The target was the DUF4913 domain-containing protein from Arthrobacter jiangjiafuii.

Target sequence: MRHAPVSRSVNEFFRDYLRHVYKRRVGHSRCWNPEWWRVDEAVVRLESLWRAWEFLRQDASTGTSIWFRDHADHHMNALMDADGPFGDSLAETGWGDPLPHTEPPEGLFPDIRE

Starting binder: MLTEDEKLIVRRFLLNLQLYEEEYGIKSIEMLPDYTFIVKTKEGTYIAKLIDGKYKAEFIPNQ

Backbone model:
Amino acid sequence: MRHAPVSRSVNEFFRDYLRHVYKRRVGHSRCWNPEWWRVDEAVVRLESLWRAWEFLRQDASTGTSIWFRDHADHHMNALMDADGPFGDSLAETGWGDPLPHTEPPEGLFPDIRE
Amino acid sequence: MLTEDEKLIVRRFLLNLQLYEEEYGIKSIEMLPDYTFIVKTKEGTYIAKLIDGKYKAEFIPNQ
């Protein structure tokens, strides 16, 4: 019997972590689409952000701080820009709400090795 | 003719291969007219076919 490999996806990273810790009021000056996984730039930036987080969180002293400074603030500001990839989104959130998210279709974030 | 969701799945599958090229050990990526991907790696070849809106891959190790 073969044990199942552990795998993680950018969708799990966003759904379970990022959307809950990087909150901004959406629908006023900042934009976000709940179907972010339809936008190539968002997928690439969030993949990069997730990979950086997995590496940097191993440093309990400064890893999270560096991740916010060098990666999260950079990519999230770029994505949320009113002239950015989500500028036509109609989604709105209040203060303290997690970022909008709709679950993607099954199979959209595959691992070819599985 | 692919549905809109299938087109997204094909595009995203290619993007994923490109993003993880080093991690997967990918040497080349070829897409066939039926949207099958032939992905050659250091250890063998993955043949990934689009079946029922999902990619399923078969691995053929190098000789």

All structures were predicted, and all binding outcomes were computed from them rather than measured.

## Round 1: Leu8 and Tyr20

The starting binder, the first template, received arginine in place of Leu8 and isoleucine in place of Tyr20, both on its first helix. Leu8 had rested against target Trp37, Arg38 and Leu108, while Tyr20 had touched target Arg51 and hydrogen-bonded to Glu47.

The variant underperformed in silico and was dropped. It could not be placed reliably, though a positive charge near target Arg38 may have been unwelcome.

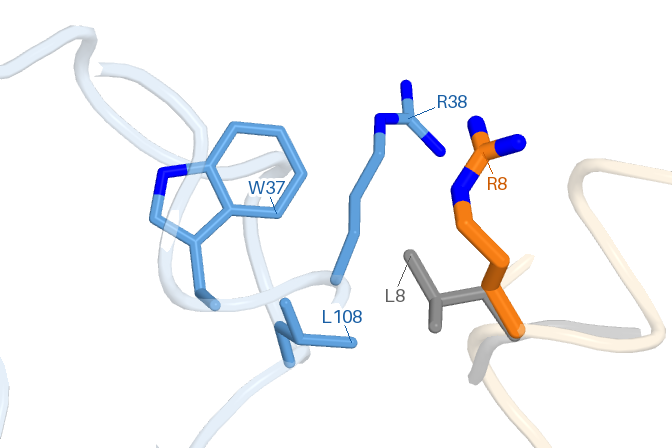
Arginine (orange) in place of Leu8 (gray), overlaid on the template's pose, with target Trp37, Arg38 and Leu108 (blue). In every panel, a dashed line is a polar contact in that particular model; only those that persist from model to model count as bonds in the text.

## Round 2: Phe13, Asn16 and Tyr20

The same helix took tyrosine in place of Phe13, leucine in place of Asn16 and arginine in place of Tyr20. Phe13 had touched target Pro110 and Ile112, Asn16 had hydrogen-bonded to that proline's backbone, and Tyr20 had met target Glu47 and Arg51.

This design was predicted to bind far better and became the template. Tyr13 retained both partners, Leu16 packed against target Ile112, and Arg20 formed a salt bridge with target Glu47 despite lying near Arg51. Charge pairing and nonpolar packing plausibly helped, but no substitution was isolated.

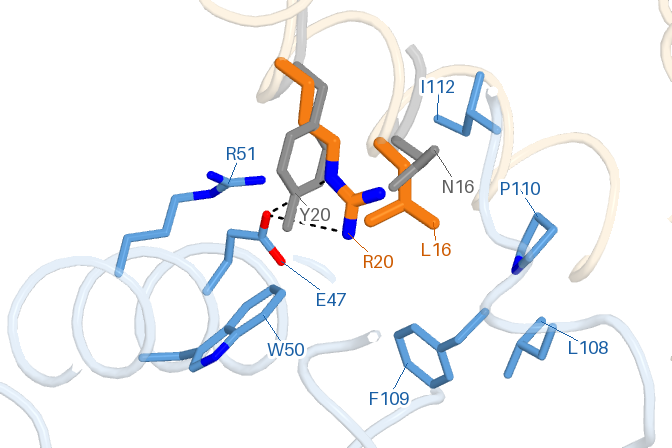
Arginine in place of Tyr20 and leucine in place of Asn16, with target Glu47, Arg51, Pro110 and Ile112.

## Round 3: Arg12 and Arg20

Leucine in place of Arg12 accompanied lysine in place of Arg20. On the first helix, Arg12 had paired with target Asp40, bonded to the Trp37 backbone and touched Val43 and Leu108. Binder Arg20 had paired with target Glu47.

The calculation strongly disfavored the pair. No dependable binding mode emerged, so disrupted polar anchoring was only a possible cause.

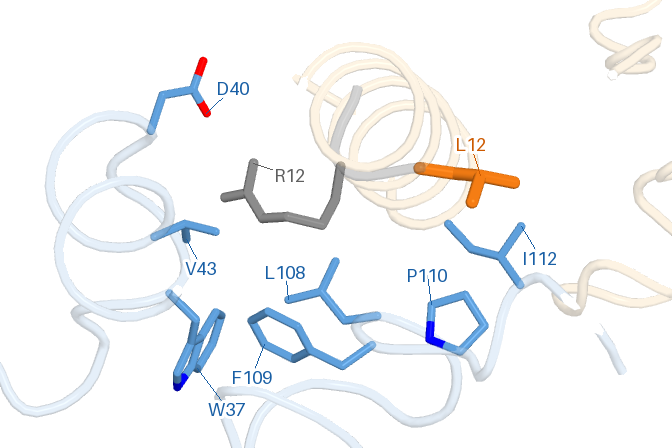
Leucine in place of Arg12, overlaid on the template's pose, with target Trp37, Asp40, Val43 and Leu108.

## Round 4: Arg20 and Lys54

Lysine in place of Arg20, the partner of target Glu47, came with tyrosine in place of Lys54. From the fourth strand, Lys54 had formed a salt bridge with target Glu106 and touched Gly107.

Predicted binding was worse. Lys20 preserved its salt bridge, whereas Tyr54 kept the packing but traded an ion pair for a hydrogen bond, perhaps a poorer match for the glutamate.

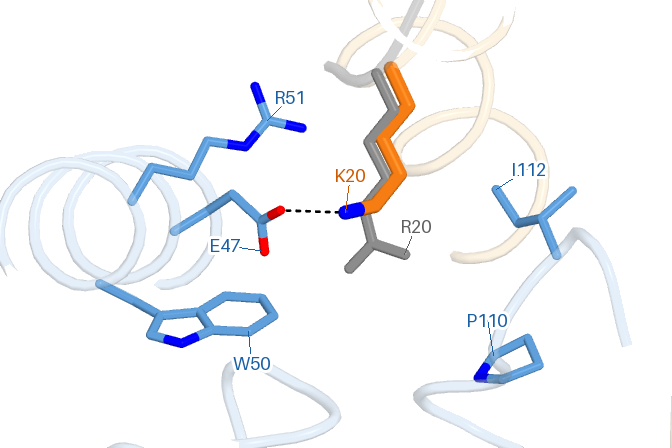
Lysine in place of Arg20, with target Glu47, Trp50 and Arg51.

## Round 5: Leu16, Leu19 and Tyr46

This round put glutamate in place of Leu16, methionine in place of Leu19 and, on the third strand, arginine in place of Tyr46. On the target, the first had touched Ile112, the second Val44 and Glu47, and the third Arg113.

The combination was disfavored by the calculation. Met19 kept its partners and Arg46 added hydrogen bonds to the target backbone at Ile112 and Glu114. However, Glu16 sat near target Glu47, and repulsion may have outweighed those gains.

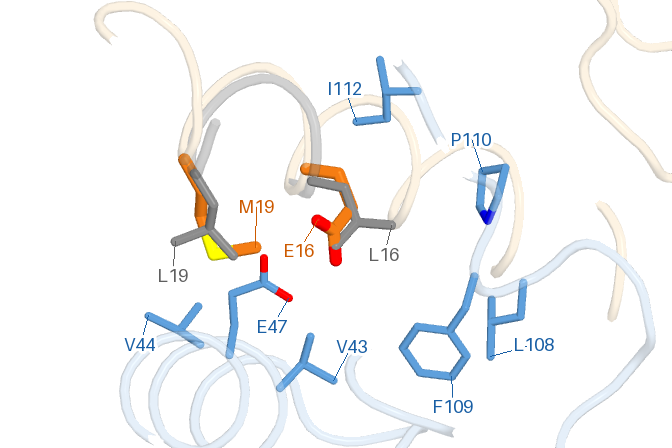
Glutamate in place of Leu16 and methionine in place of Leu19, with target Val44, Glu47 and Ile112.

## Round 6: Arg12 and Leu17

The first helix received asparagine in place of Arg12 and alanine in place of Leu17. Arg12 had engaged target Trp37, Asp40, Val43 and Leu108, and Leu17 had leaned on target Ile112.

The variant outperformed the template in silico and replaced it. Asn12 hydrogen-bonded to the backbone of target Leu108, and Ala17 only grazed target Ile112. Elsewhere, binder Leu16 reached target Pro110, and binder Ala57 gained a backbone-to-backbone hydrogen bond with target Glu114. Smaller side chains may have let the target's terminal loop settle closer, offsetting the lost salt bridge to Asp40.

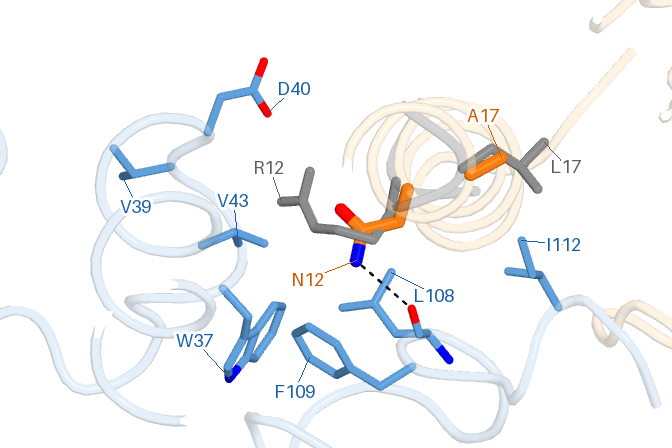
Asparagine in place of Arg12 and alanine in place of Leu17, with target Asp40, Leu108 and Ile112.

## Round 7: Leu8 and Ala57

Phenylalanine in place of Leu8 was combined with glutamate in place of Ala57, on the fourth strand. Leu8 had contacted target Trp37 and Arg38, while Ala57 had lain along target Arg113 and Glu114.

The design was predicted to bind far worse. Its placement was uncertain, but crowding at position 8 or repulsion from target Glu114 could have contributed.

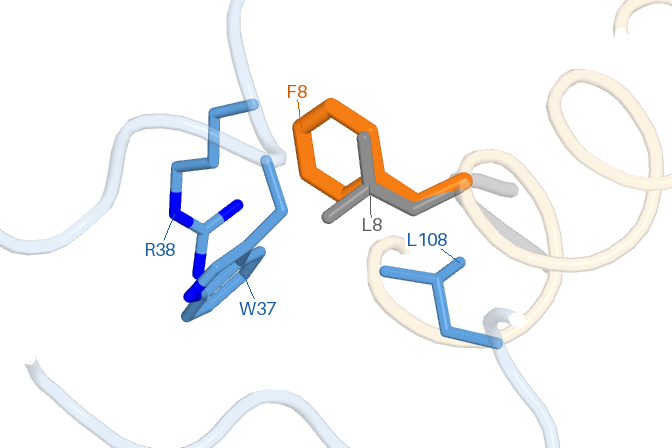
Phenylalanine in place of Leu8, with target Trp37, Arg38 and Leu108.

## Round 8: Asp5, Tyr13 and Glu23

The first helix took glutamate in place of Asp5, phenylalanine in place of Tyr13 and aspartate in place of Glu23. Respectively, the originals had touched target Pro105, hydrogen-bonded to the target's Ile112 backbone and paired with target Arg51.

Although conservative, the set underperformed badly in silico. No trustworthy arrangement was found, leaving the missing hydroxyl and shortened acid as unconfirmed suspects.

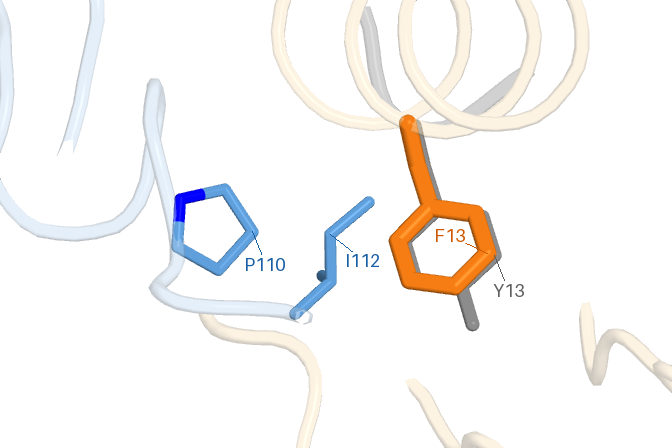
Phenylalanine in place of Tyr13, with target Pro110 and Ile112.

## Round 9: Ala17 and Arg20

Two starting residues returned: leucine in place of Ala17, which had skimmed target Ile112, and tyrosine in place of Arg20, which had paired with target Glu47.

The calculation disfavored this reversal. Leu17 added little contact, Tyr20 offered target Glu47 a hydrogen bond instead of a salt bridge, and binder Tyr13 lost its backbone bond. Either polar change might have mattered.

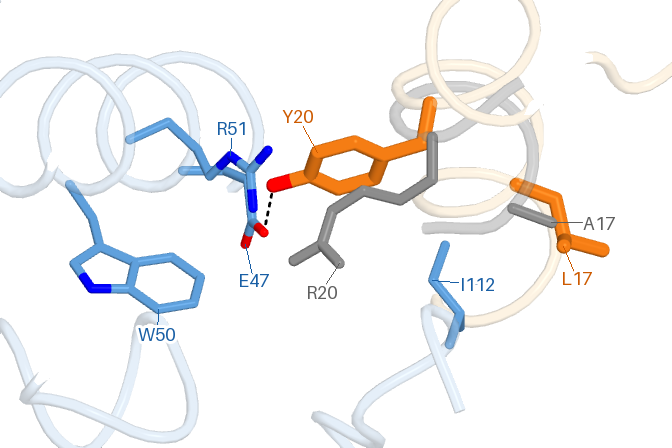
Tyrosine in place of Arg20 and leucine in place of Ala17, with target Glu47, Arg51 and Ile112.

## Round 10: Arg11 and Glu21

Lysine in place of Arg11 joined alanine in place of Glu21 on the first helix. Arg11 had paired with target Asp40 and bonded to the Arg38 backbone. Glu21 had lacked a consistent target partner.

The pair was favored by the calculation and entered the template. Lys11 kept the salt bridge, but its predecessor's backbone bond disappeared, as did that of binder Asn12. Ala21 remained unengaged. These contacts did not explain the gain.

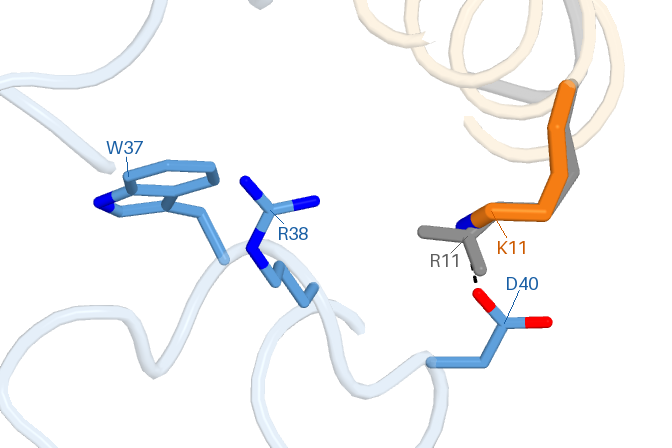
Lysine in place of Arg11, with target Trp37, Arg38 and Asp40.

## Round 11: Ile9 and Ile26

The binder received leucine in place of Ile9, on the first helix, and arginine in place of Ile26, in a loop. Ile9 had packed against target Leu108, while Ile26 had scarcely reached target Ile112.

Much worse binding was predicted. Without a reliable model of the complex, the cause remained unclear.

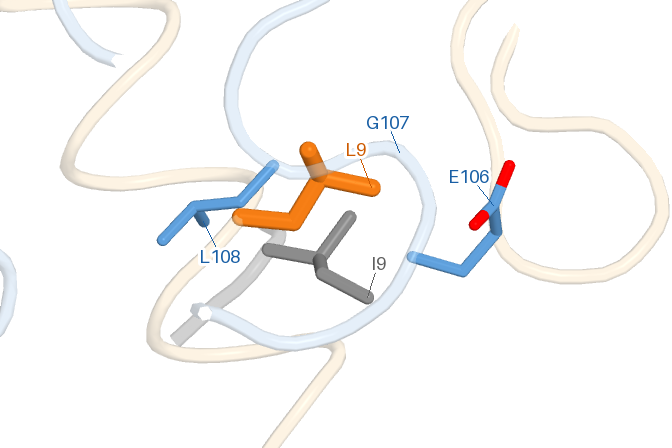
Leucine in place of Ile9, with target Glu106, Gly107 and Leu108.

## Round 12: Leu8 and Tyr13

Methionine in place of Leu8 came with phenylalanine in place of Tyr13. Leu8 had touched target Trp37 and Arg38, and Tyr13 had hydrogen-bonded to the backbone of target Ile112.

In silico, the variant underperformed by a wide margin. Met8 additionally reached target Pro105 and Leu108, and Phe13 packed against target Pro110 and Ile112. The extra packing apparently could not compensate for losses that included tyrosine's hydrogen bond.

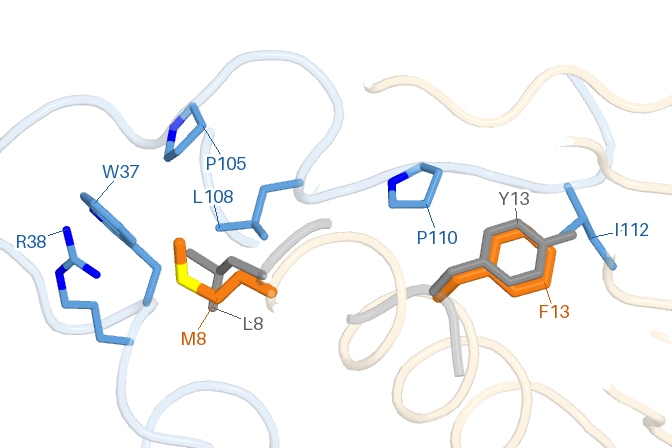
Methionine in place of Leu8 and phenylalanine in place of Tyr13, with target Trp37, Pro105, Pro110 and Ile112.

## Round 13: Ile9, Arg20 and Tyr24

The first helix took leucine in place of Ile9, asparagine in place of Arg20 and glutamine in place of Tyr24. Ile9 had touched target Leu108, and Arg20 had engaged target Glu47 and the Pro110 backbone. Tyr24 had hydrogen-bonded to target Asp111 and covered Ile112 and Arg113.

The set was heavily disfavored by the calculation. Leu9 kept its contact and Asn20 hydrogen-bonded to target Glu47 and Arg51, but Gln24 made little contact and Tyr13 left target Ile112. A looser hold on the target loop seemed a likely cause.

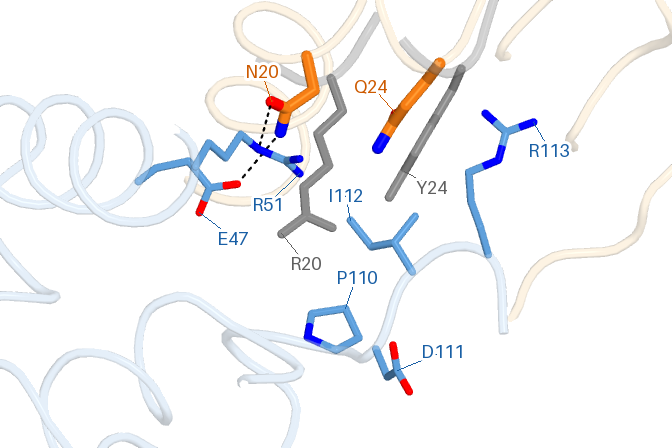
Asparagine in place of Arg20 and glutamine in place of Tyr24, with target Glu47, Arg51, Asp111 and Ile112.

## Round 14: Leu16 and Tyr24

Isoleucine in place of Leu16 accompanied aspartate in place of Tyr24. Leu16 had rested on target Phe109 and Pro110, and Tyr24 had spanned target Asp111 to Arg113.

This variant was predicted to bind much worse. Ile16 merely brushed its neighbors, and Asp24 made only a backbone hydrogen bond with target Arg113. Altered branching and the missing ring probably cost close packing.

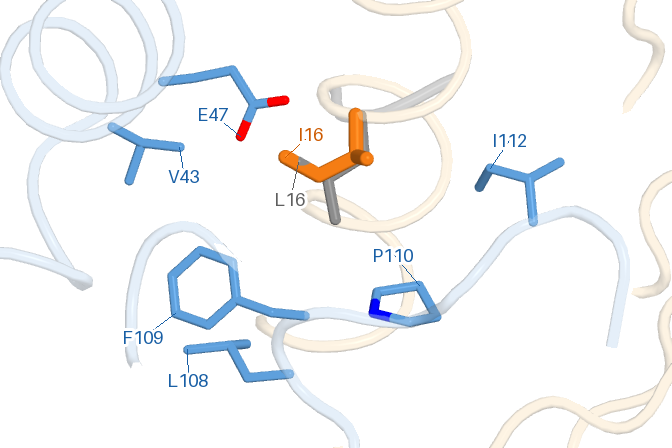
Isoleucine in place of Leu16, with target Val43, Phe109, Pro110 and Ile112.

## Round 15: Tyr13, Ala17 and Arg20

This round combined phenylalanine in place of Tyr13, serine in place of Ala17 and lysine in place of Arg20. Tyr13 had bonded to target Ile112, which Ala17 had grazed, and Arg20 had linked target Glu47 and Pro110.

The calculation sharply disfavored the trio. Phe13 still packed, Ser17 had no stable partner, and Lys20 retained the salt bridge. The hydrogen bonds to the target backbone at Pro110 and Ile112 both vanished, suggesting that ring and charge alone were insufficient.

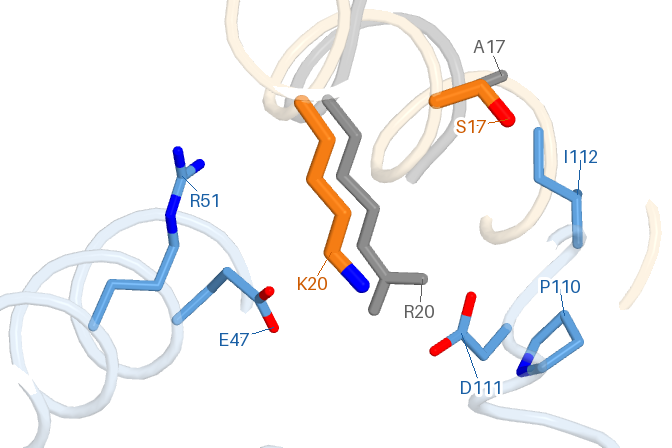
Lysine in place of Arg20 and serine in place of Ala17, with target Glu47, Pro110 and Ile112.

## Round 16: Ala17 and Arg20

Glutamate in place of Ala17 came with methionine in place of Arg20. Ala17 had lightly touched target Ile112, and Arg20 had held target Glu47 and the Pro110 backbone.

The design greatly underperformed in silico. Its position on the target was unresolved, though methionine could not have supplied arginine's salt bridge.

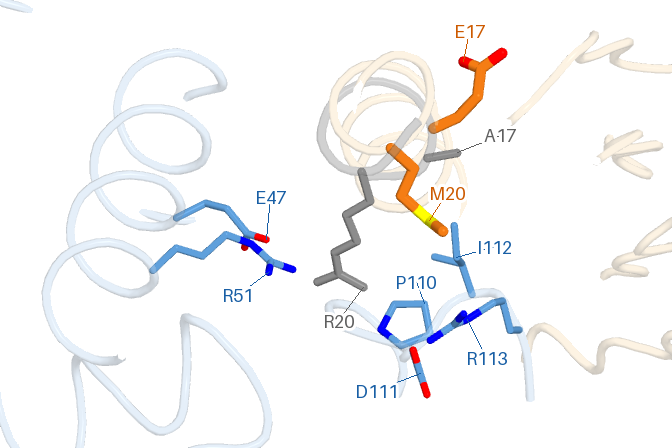
Methionine in place of Arg20 and glutamate in place of Ala17, overlaid on the template's pose, with target Glu47, Pro110 and Ile112.

## What the predictions favored

The best design came from round 10, carried the substitutions of rounds 2, 6 and 10, and was predicted to bind far better than the start, with a confidently modelled interface.

Final binder: MLTEDEKLIVKNYLLLAQLRAEEYGIKSIEMLPDYTFIVKTKEGTYIAKLIDGKYKAEFIPNQ

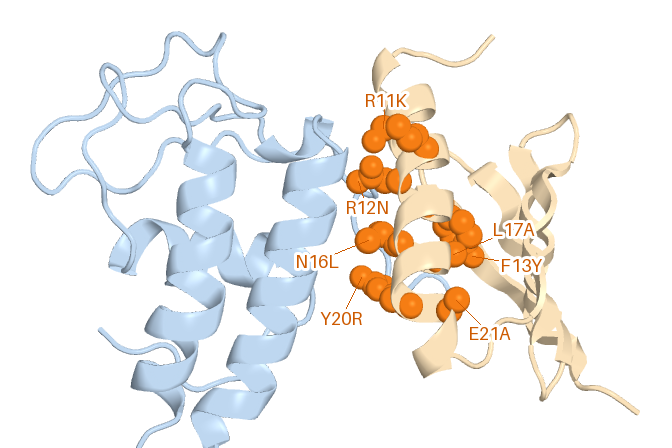
The final complex, with the target pale blue, the binder pale orange and side chains differing from the start as orange spheres.

Because substitutions always came in groups, preferences at single positions remained inferences. Against the target's helices, the predictions favored a binder helix with leucines at 8, 15 and 19 and complementary charges: Lys11, Arg20 and Glu23 opposite target Asp40, Glu47 and Arg51, respectively.

Along the target loop from Pro105 to Glu114, they favored nonpolar packing from binder Ile9 and Leu16, hydrogen bonds from Tyr13, Arg20 and Tyr24, and the compact pair Asn12 and Ala17. On the binder's fourth strand, Lys54 paired with target Glu106 and Ala57 held the target's end.

The calculation disfavored every variant that removed the Tyr13 hydroxyl, replaced binder Leu8, Ile9, Leu16, Arg20 or Tyr24, or put an acid at 16, 17 or 57. Even similar side chains were not dependable substitutes in these predictions.